An aspartate juts from a helix on the target, a Dabb family protein from Spirosoma, with a leucine a turn away and a tryptophan in the adjoining loop. An 85-residue helical minibinder lies across this site. All structures and binding effects here are computed, not measured, and may be mistaken.

Target sequence, possibly a single domain: MFVHTVFFWLHHPESQDDHTALRAGLETLKAVTEITTVYIGTPAETRRPVIDHSYDFALTLVFADQAAHDVYQTHPVHLAFVDKCAHLWQRVQIYDAVS

Starting binder: SLERLLERVRREYREVESEDELENYLVELRERISAEQFVAAVRAIMAEGKMSKDAIMDAYIRAMQRYYAREAARGGGGGSAAASQ

Co-folded model of the target and the binder:
């Protein structure tokens, strides 16, 4: 498996409209057939020094392999998501893992 | 036609020599064409193999942030982020 996890920090984390817009954009990624699992979340209530809860959205995408992830990277749905939503965030952090 | 647009984009992209130049090109291109045409153009640029897909994605994200900041400034009349653009 190839697991692609992205954390998003919004420019305006207090803006409900921006939260709604980013959430809606992330939901469109479910149309990409190469993705086996889509998880969209917000920070849990857990607090420890090692827990970073400063992000606004977490996205986890599970792919069967790296080839499926490569198809996703240039997929029209993914590129349309970037076109529509990239202005909403100030920062992203990505972690890619294999199993 | 989309085909003629993509041929022009590929030709113009051949003159792009850095990630910063790509970012500038994409901001200006986004102004001239529809979002659907623009996504097709970015896909065509990625297929050229000249720059890495990662570099193109980084430039693309920055270009969209700049494009929307310009749109907000025009529509908001010097507005803040709260100008409801």
């Amino acid at each position: 498996m190839f697991v692609h996890t992205v954390f998003f920090w919004l420019h305006h984390p207090e803006s409900q409209d921006d939260h709604t817009a980013l959430r809606a954009g992330l939901e469109t990624l479910k149309a990409v057939t190469e993705i086996t699992t889509v998880y969209i979340g917000t920070p849990a209530e857990t607090r420890r020094p090692v827990i970073d809860h400063s992000y606004d959205f977490a996205l986890t995408l599970v792919f069967a392999d790296q080839a499926a992830h490569d198809v996703y990277q240039t997929h029209p749905v993914h590129l349309a998501f970037v076109d529509k939503c990239a202005h909403l965030w100030q920062r992203v952090q990505i972690y890619d893992a294999v199993s | 036609s989309l085909e003629r647009l993509l041929e022009r984009v590929r030709r113009e992209y051949r003159e792009v020599e850095s990630e910063d130049e790509l970012e500038n090109y994409l901001v200006e291109l986004r102004e001239r064409i529809s979002a659907e045409q623009f996504v097709a153009a970015v896909r065509a640029i990625m297929a050229e193999g000249k720059m890495s897909k990662d570099a193109i994605m980084d430039a693309y994200i920055r270009a969209m942030q700049r494009y929307y900041a310009r749109e907000a400034a025009r529509g908001g009349g010097g507005g803040s982020a709260a100008a409801s653009q």

Each variant is compared with the baseline, the best design so far. Substituted residues are always the binder's, and the residues they touch are the target's.

## Variant 1

Binder M46 rests on target T74 and L79, K53 touches T74, and E71 has no steady contact. What do M46F, K53M and E71R do together?

Result: They are predicted to improve binding and become the baseline. F46 keeps the same partners, M53 shifts to Q73, and R71 stays free. Binder R43 loses a hydrogen bond to the T74 backbone, and binder M57 leaves V82. An aromatic ring may cover L79 better, but no substitution can be credited alone.

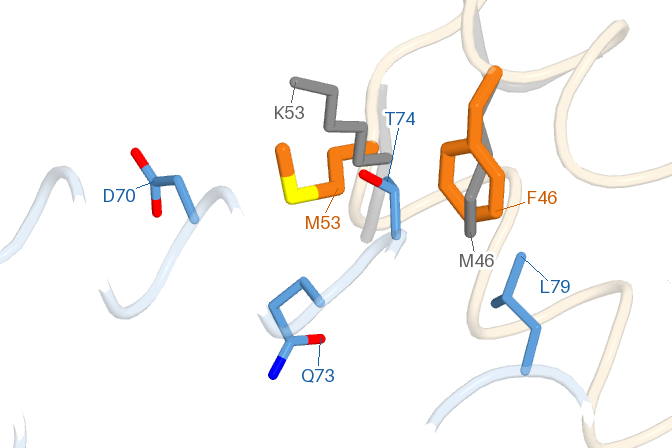
M46F and K53M near target D70, Q73, T74 and L79, with old side chains gray, new ones orange and target residues blue. In every panel, a dashed line is a polar contact in that particular model; the text goes by what most predictions agree on, which may be fewer bonds.

## Variant 2

M53, in helix 4, lies against Q73. What happens with M53E?

Result: The change is predicted to be neutral, so M53 stays. Glutamate only grazes T74, and binder M57 leaves H78, suggesting that the methionine adds little here.

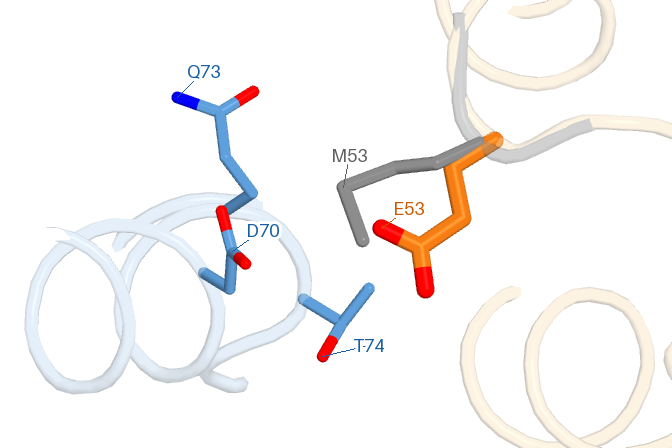
M53E beside target D70, Q73 and T74.

## Variant 3

Along helix 4, M64 touches D83, Q65 hydrogen-bonds to the backbone of A86 and W89, and Y68 touches H87. How do M64A, Q65R and Y68R fare?

Result: They are expected to hurt greatly. R65 keeps the backbone bonds and R68 gains a salt bridge and backbone bond with D83, but A64 hardly reaches the target and binder Y60 loses its D83 contact. Lost packing may outweigh the new charge pair.

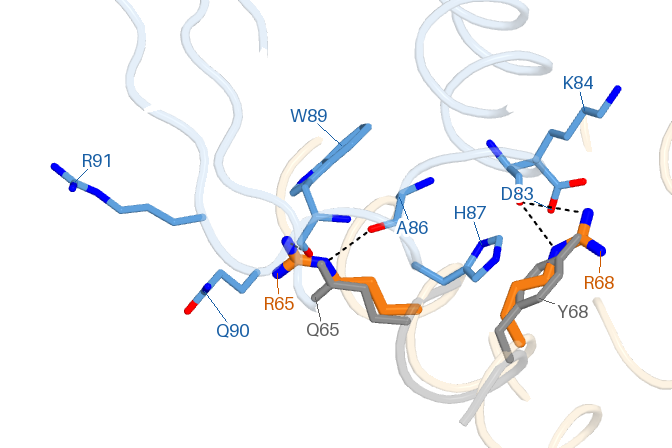
Q65R and Y68R near target D83, A86, H87 and W89.

## Variant 4

M53 touches Q73, M57 touches H78, and Y68 touches H87. What about M53A, M57L and Y68R?

Result: Predicted binding is greatly impaired. A53 loses contact, while L57 reaches Q73 and H78. Again R68 pairs with D83 as binder Y60 loses it, hinting that arginine disturbs the packing there, though it is never tested alone.

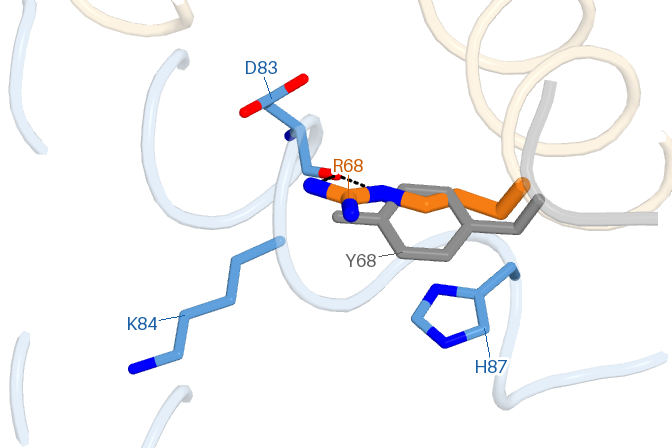
Y68R near target D83, K84 and H87.

## Variant 5

G78 sits in a binder loop without steady target contact. Does G78S matter?

Result: It is predicted to be neutral and is not kept. Serine likewise stays clear of the target.

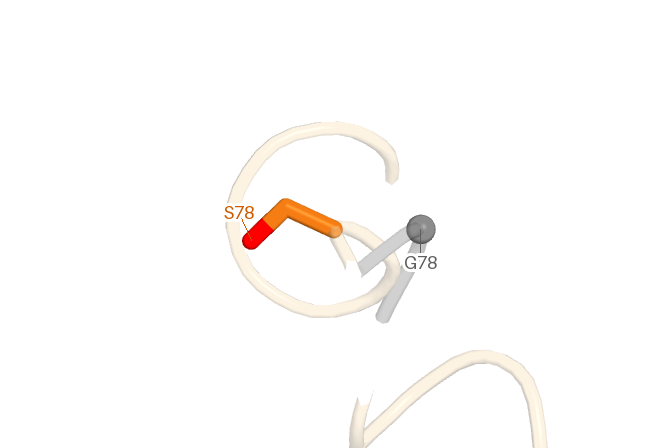
G78S, with no target residue close enough to draw.

## Variant 6

E15, in helix 1, also lacks a steady partner. What does the charge reversal E15K do?

Result: No real change is expected, and E15 stays. Lysine finds no partner either, so charge here probably matters little.

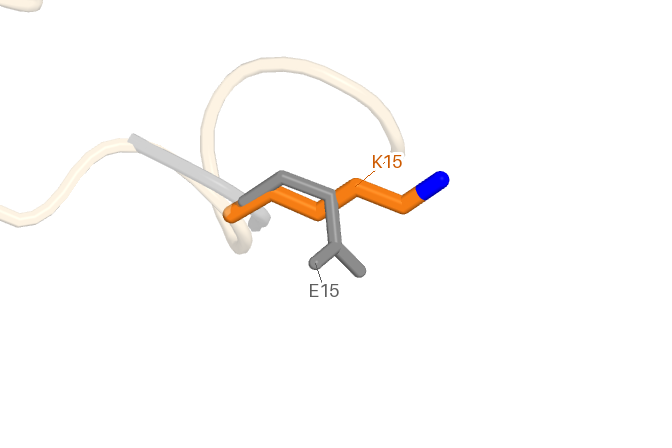
E15K, with no target residue near enough to show.

## Variant 7

R43, in helix 3, lies on P76 and L79, I61 brushes V82, A86 and W89, and Y68 touches H87. What follows from R43Q, I61F and Y68K?

Result: The set is predicted to be strongly deleterious. Q43 adds a bond to the T74 backbone, F61 settles on V82, and K68 still meets H87. Binder Y60 again loses D83, which may contribute to the decline.

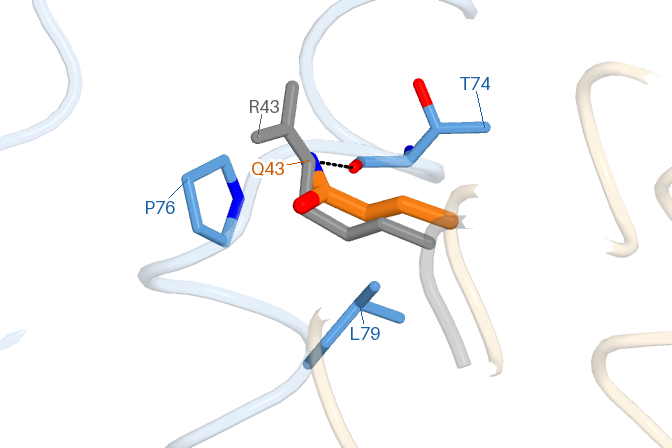
R43Q near target T74, P76 and L79.

## Variant 8

V42 rests on L79, M64 on D83, and Y68 on H87. How do V42I, M64F and Y68E affect binding?

Result: They are expected to hurt severely, and the binder has no reliable placement. Larger side chains may crowd the interface, and glutamate near D83 could be repelled.

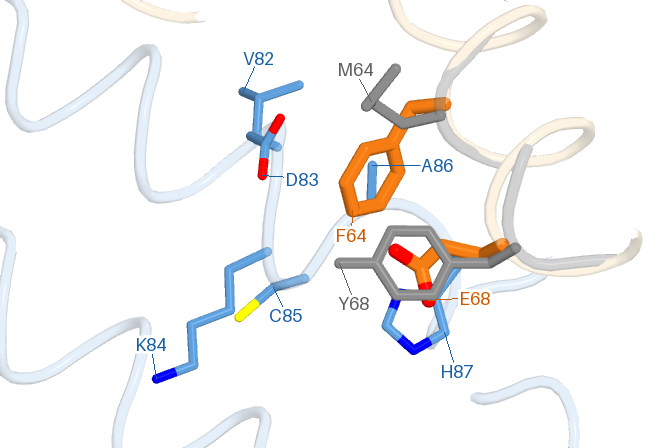
M64F and Y68E near target V82, D83 and H87, overlaid on the baseline's pose.

## Variant 9

M57 lies against H78. What is the effect of M57Q?

Result: This single substitution is predicted to impair binding greatly. Glutamine hydrogen-bonds to Q73 in place of the H78 contact. A polar amide probably suits this partly buried spot less well than a flexible, nonpolar chain.

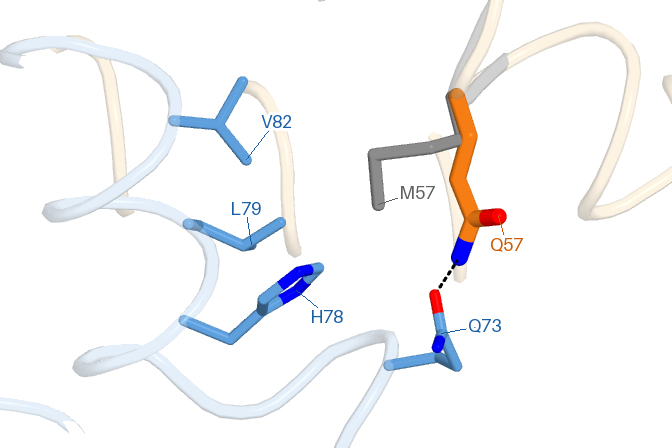
M57Q among target Q73, H78, L79 and V82.

## Variant 10

F38, in helix 3, only skims D83. What does F38M do?

Result: It is expected to help and joins the baseline. Methionine also barely reaches D83, but binder V39 gains contact with P76 and binder Q65 with A86. The benefit may be indirect, with a more pliable side chain letting the helices settle.

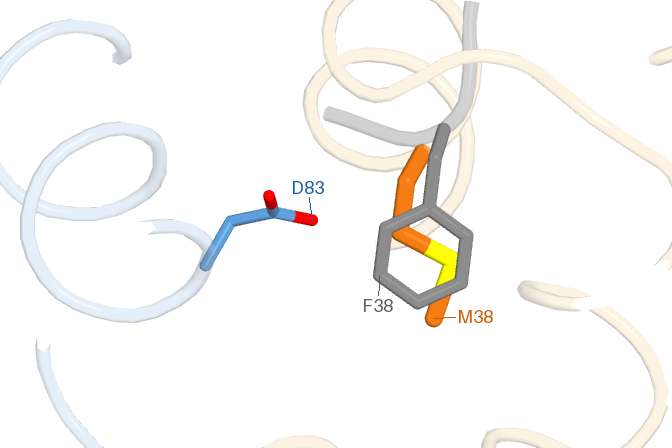
F38M near target D83.

## Variant 11

R30 forms a salt bridge with D83, which A35 grazes. Y60 hydrogen-bonds to the L79 backbone and lies across L79, V82 and D83. What of R30Y, A35G and Y60R?

Result: A large loss of binding is predicted, with no trustworthy pose. Removing both the salt bridge and the central ring is a plausible cause, and glycine may also loosen helix 3.

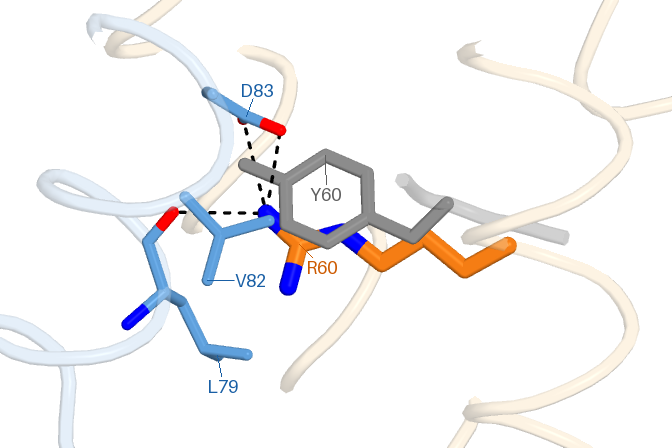
Y60R near target L79, V82 and D83.

## Variant 12

R30 pairs with D83 and I61 touches W89. In this baseline, Y68 bonds to the D83 backbone as well as touching H87. How do R30W, I61V and Y68D fare?

Result: Together they are predicted to be highly deleterious, leaving the docking uncertain. Removing a positive charge and adding a negative one near D83 is probably unfavorable.

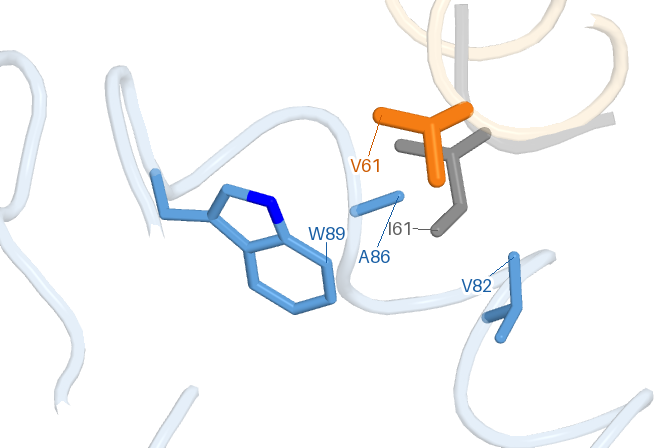
I61V near target V82, A86 and W89, overlaid on the baseline's pose.

## Variant 13

Q65 bonds to the backbone of A86 and W89 and touches A86 and H87. What happens with Q65I?

Result: It is expected to hurt and is dropped. Isoleucine retains only the A86 contact. Its side chain cannot form hydrogen bonds, which likely explains the loss.

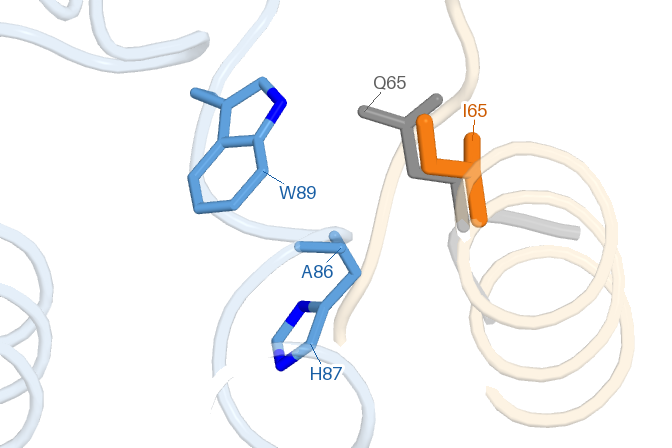
Q65I beside target A86, H87 and W89.

## Variant 14

R43 rests on P76 and L79, while Y60 and Y68 combine packing with backbone bonds to L79 and D83, respectively. What do R43L, Y60F and Y68L do?

Result: They are predicted to impair binding sharply. All three keep their packing partners, but both backbone bonds disappear. This suggests that the tyrosine hydroxyls matter, although their separate contributions are unknown.

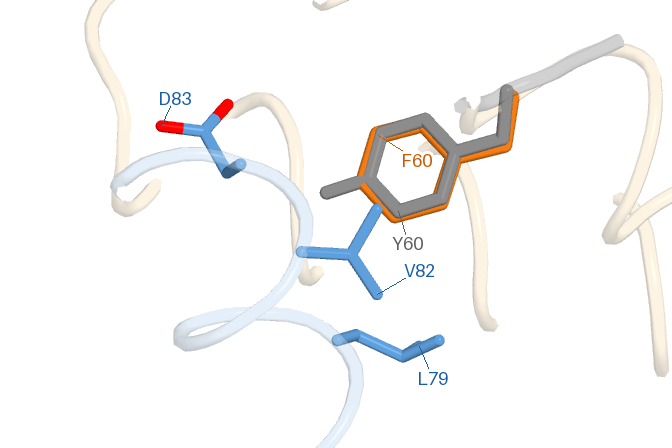
Y60F against target L79, V82 and D83.

## Variant 15

Q65 still reaches the A86 and W89 backbone and touches H87. How does Q65L fare?

Result: It is expected to hurt greatly. Leucine touches only H87 and, like isoleucine, gives up the hydrogen bonds. The contacts do not explain why it fares worse.

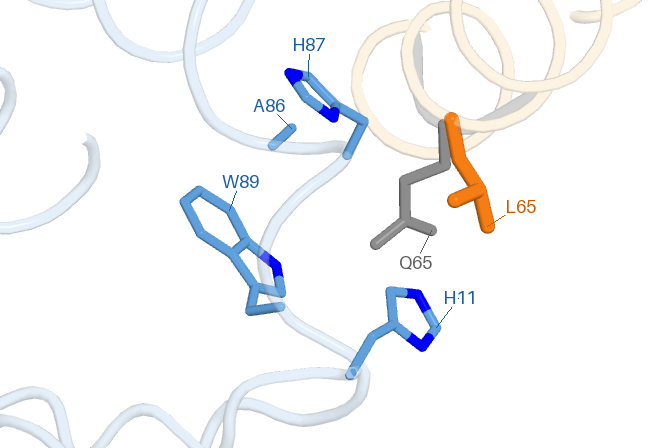
Q65L near target A86, H87 and W89.

## Variant 16

V39 sits on P76, L79 and A80, R43 on P76 and L79, and I61 on W89. What follows from V39I, R43M and I61K?

Result: Predicted binding is severely impaired, and no dependable pose emerges. Isoleucine may overfill a snug spot, or lysine may bury a charge near W89.

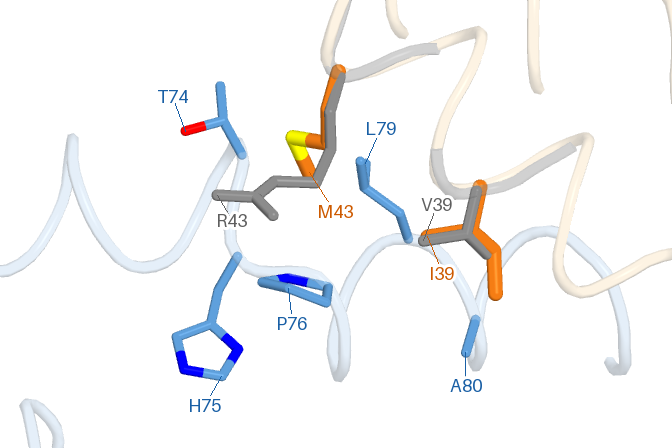
V39I and R43M near target P76, L79 and A80, overlaid on the baseline's pose.

## Variant 17

R43 lies over P76 and L79. What does R43Y do alone?

Result: The swap is predicted to be neutral, and R43 stays. Tyrosine keeps only the L79 contact, so neither the positive charge nor the P76 contact seems essential.

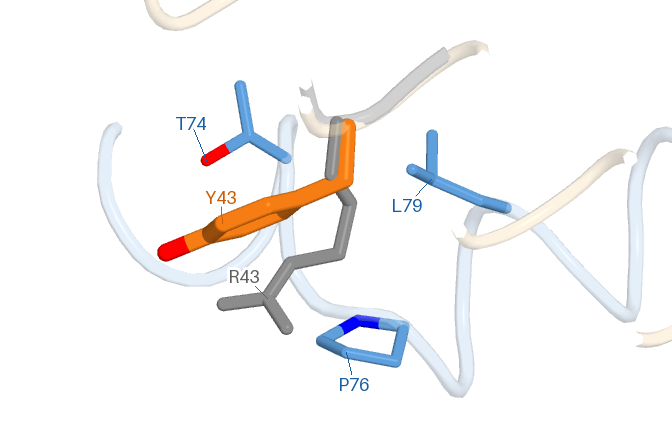
R43Y near target T74, P76 and L79.

## Variant 18

R30 pairs with D83, R43 covers P76 and L79, and Y60 bonds to the L79 backbone. What about R30L, R43S and Y60F?

Result: They are expected to hurt badly, with no convincing placement. Losing the salt bridge, the hydroxyl and a long side chain together probably removes too much support.

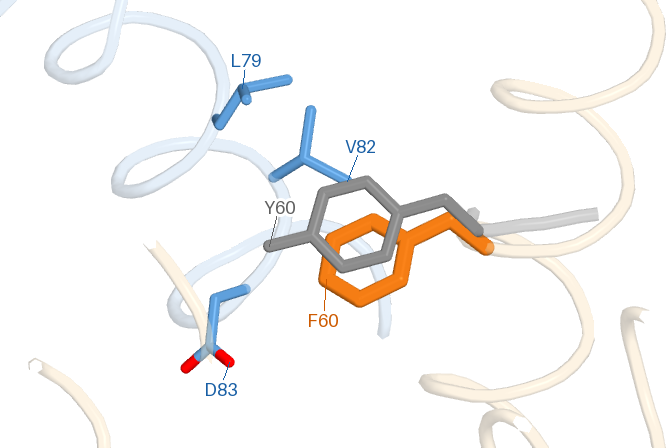
Y60F near target L79, V82 and D83, overlaid on the baseline's pose.

## What the target wants

The best design is variant 10, carrying F38M, M46F, K53M and E71R. It is predicted to bind far better than the start, with a confidently modelled interface.

Final binder: SLERLLERVRREYREVESEDELENYLVELRERISAEQMVAAVRAIFAEGKMSMDAIMDAYIRAMQRYYARRAARGGGGGSAAASQ

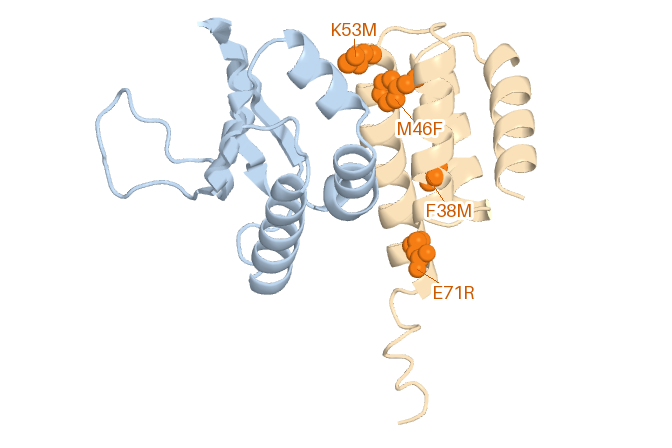
The final complex, with the target pale blue, the binder pale orange and side chains that differ from the start as orange spheres.

The predictions favor nonpolar cover for target L79, supplied by binder V39, V42, F46 and Y60, with M57 against target H78 and I61 against target W89. Around target D83, they favor binder R30 for the salt bridge, M64 for packing, and tyrosines at 60 and 68 that also bond to the target's backbone. These three roles are inferred from combined substitutions.

Single substitutions give firmer evidence: the binder does better with methionine at 38 and 57, and with glutamine at 65 to reach the backbone of target A86 and W89. Binder positions 15, 43, 53 and 78 tolerate the single changes tried.

The predictions argue against a polar amide at binder position 57, a purely nonpolar chain at 65, and combinations that replace R30, Y60 or Y68, even when these add a salt bridge.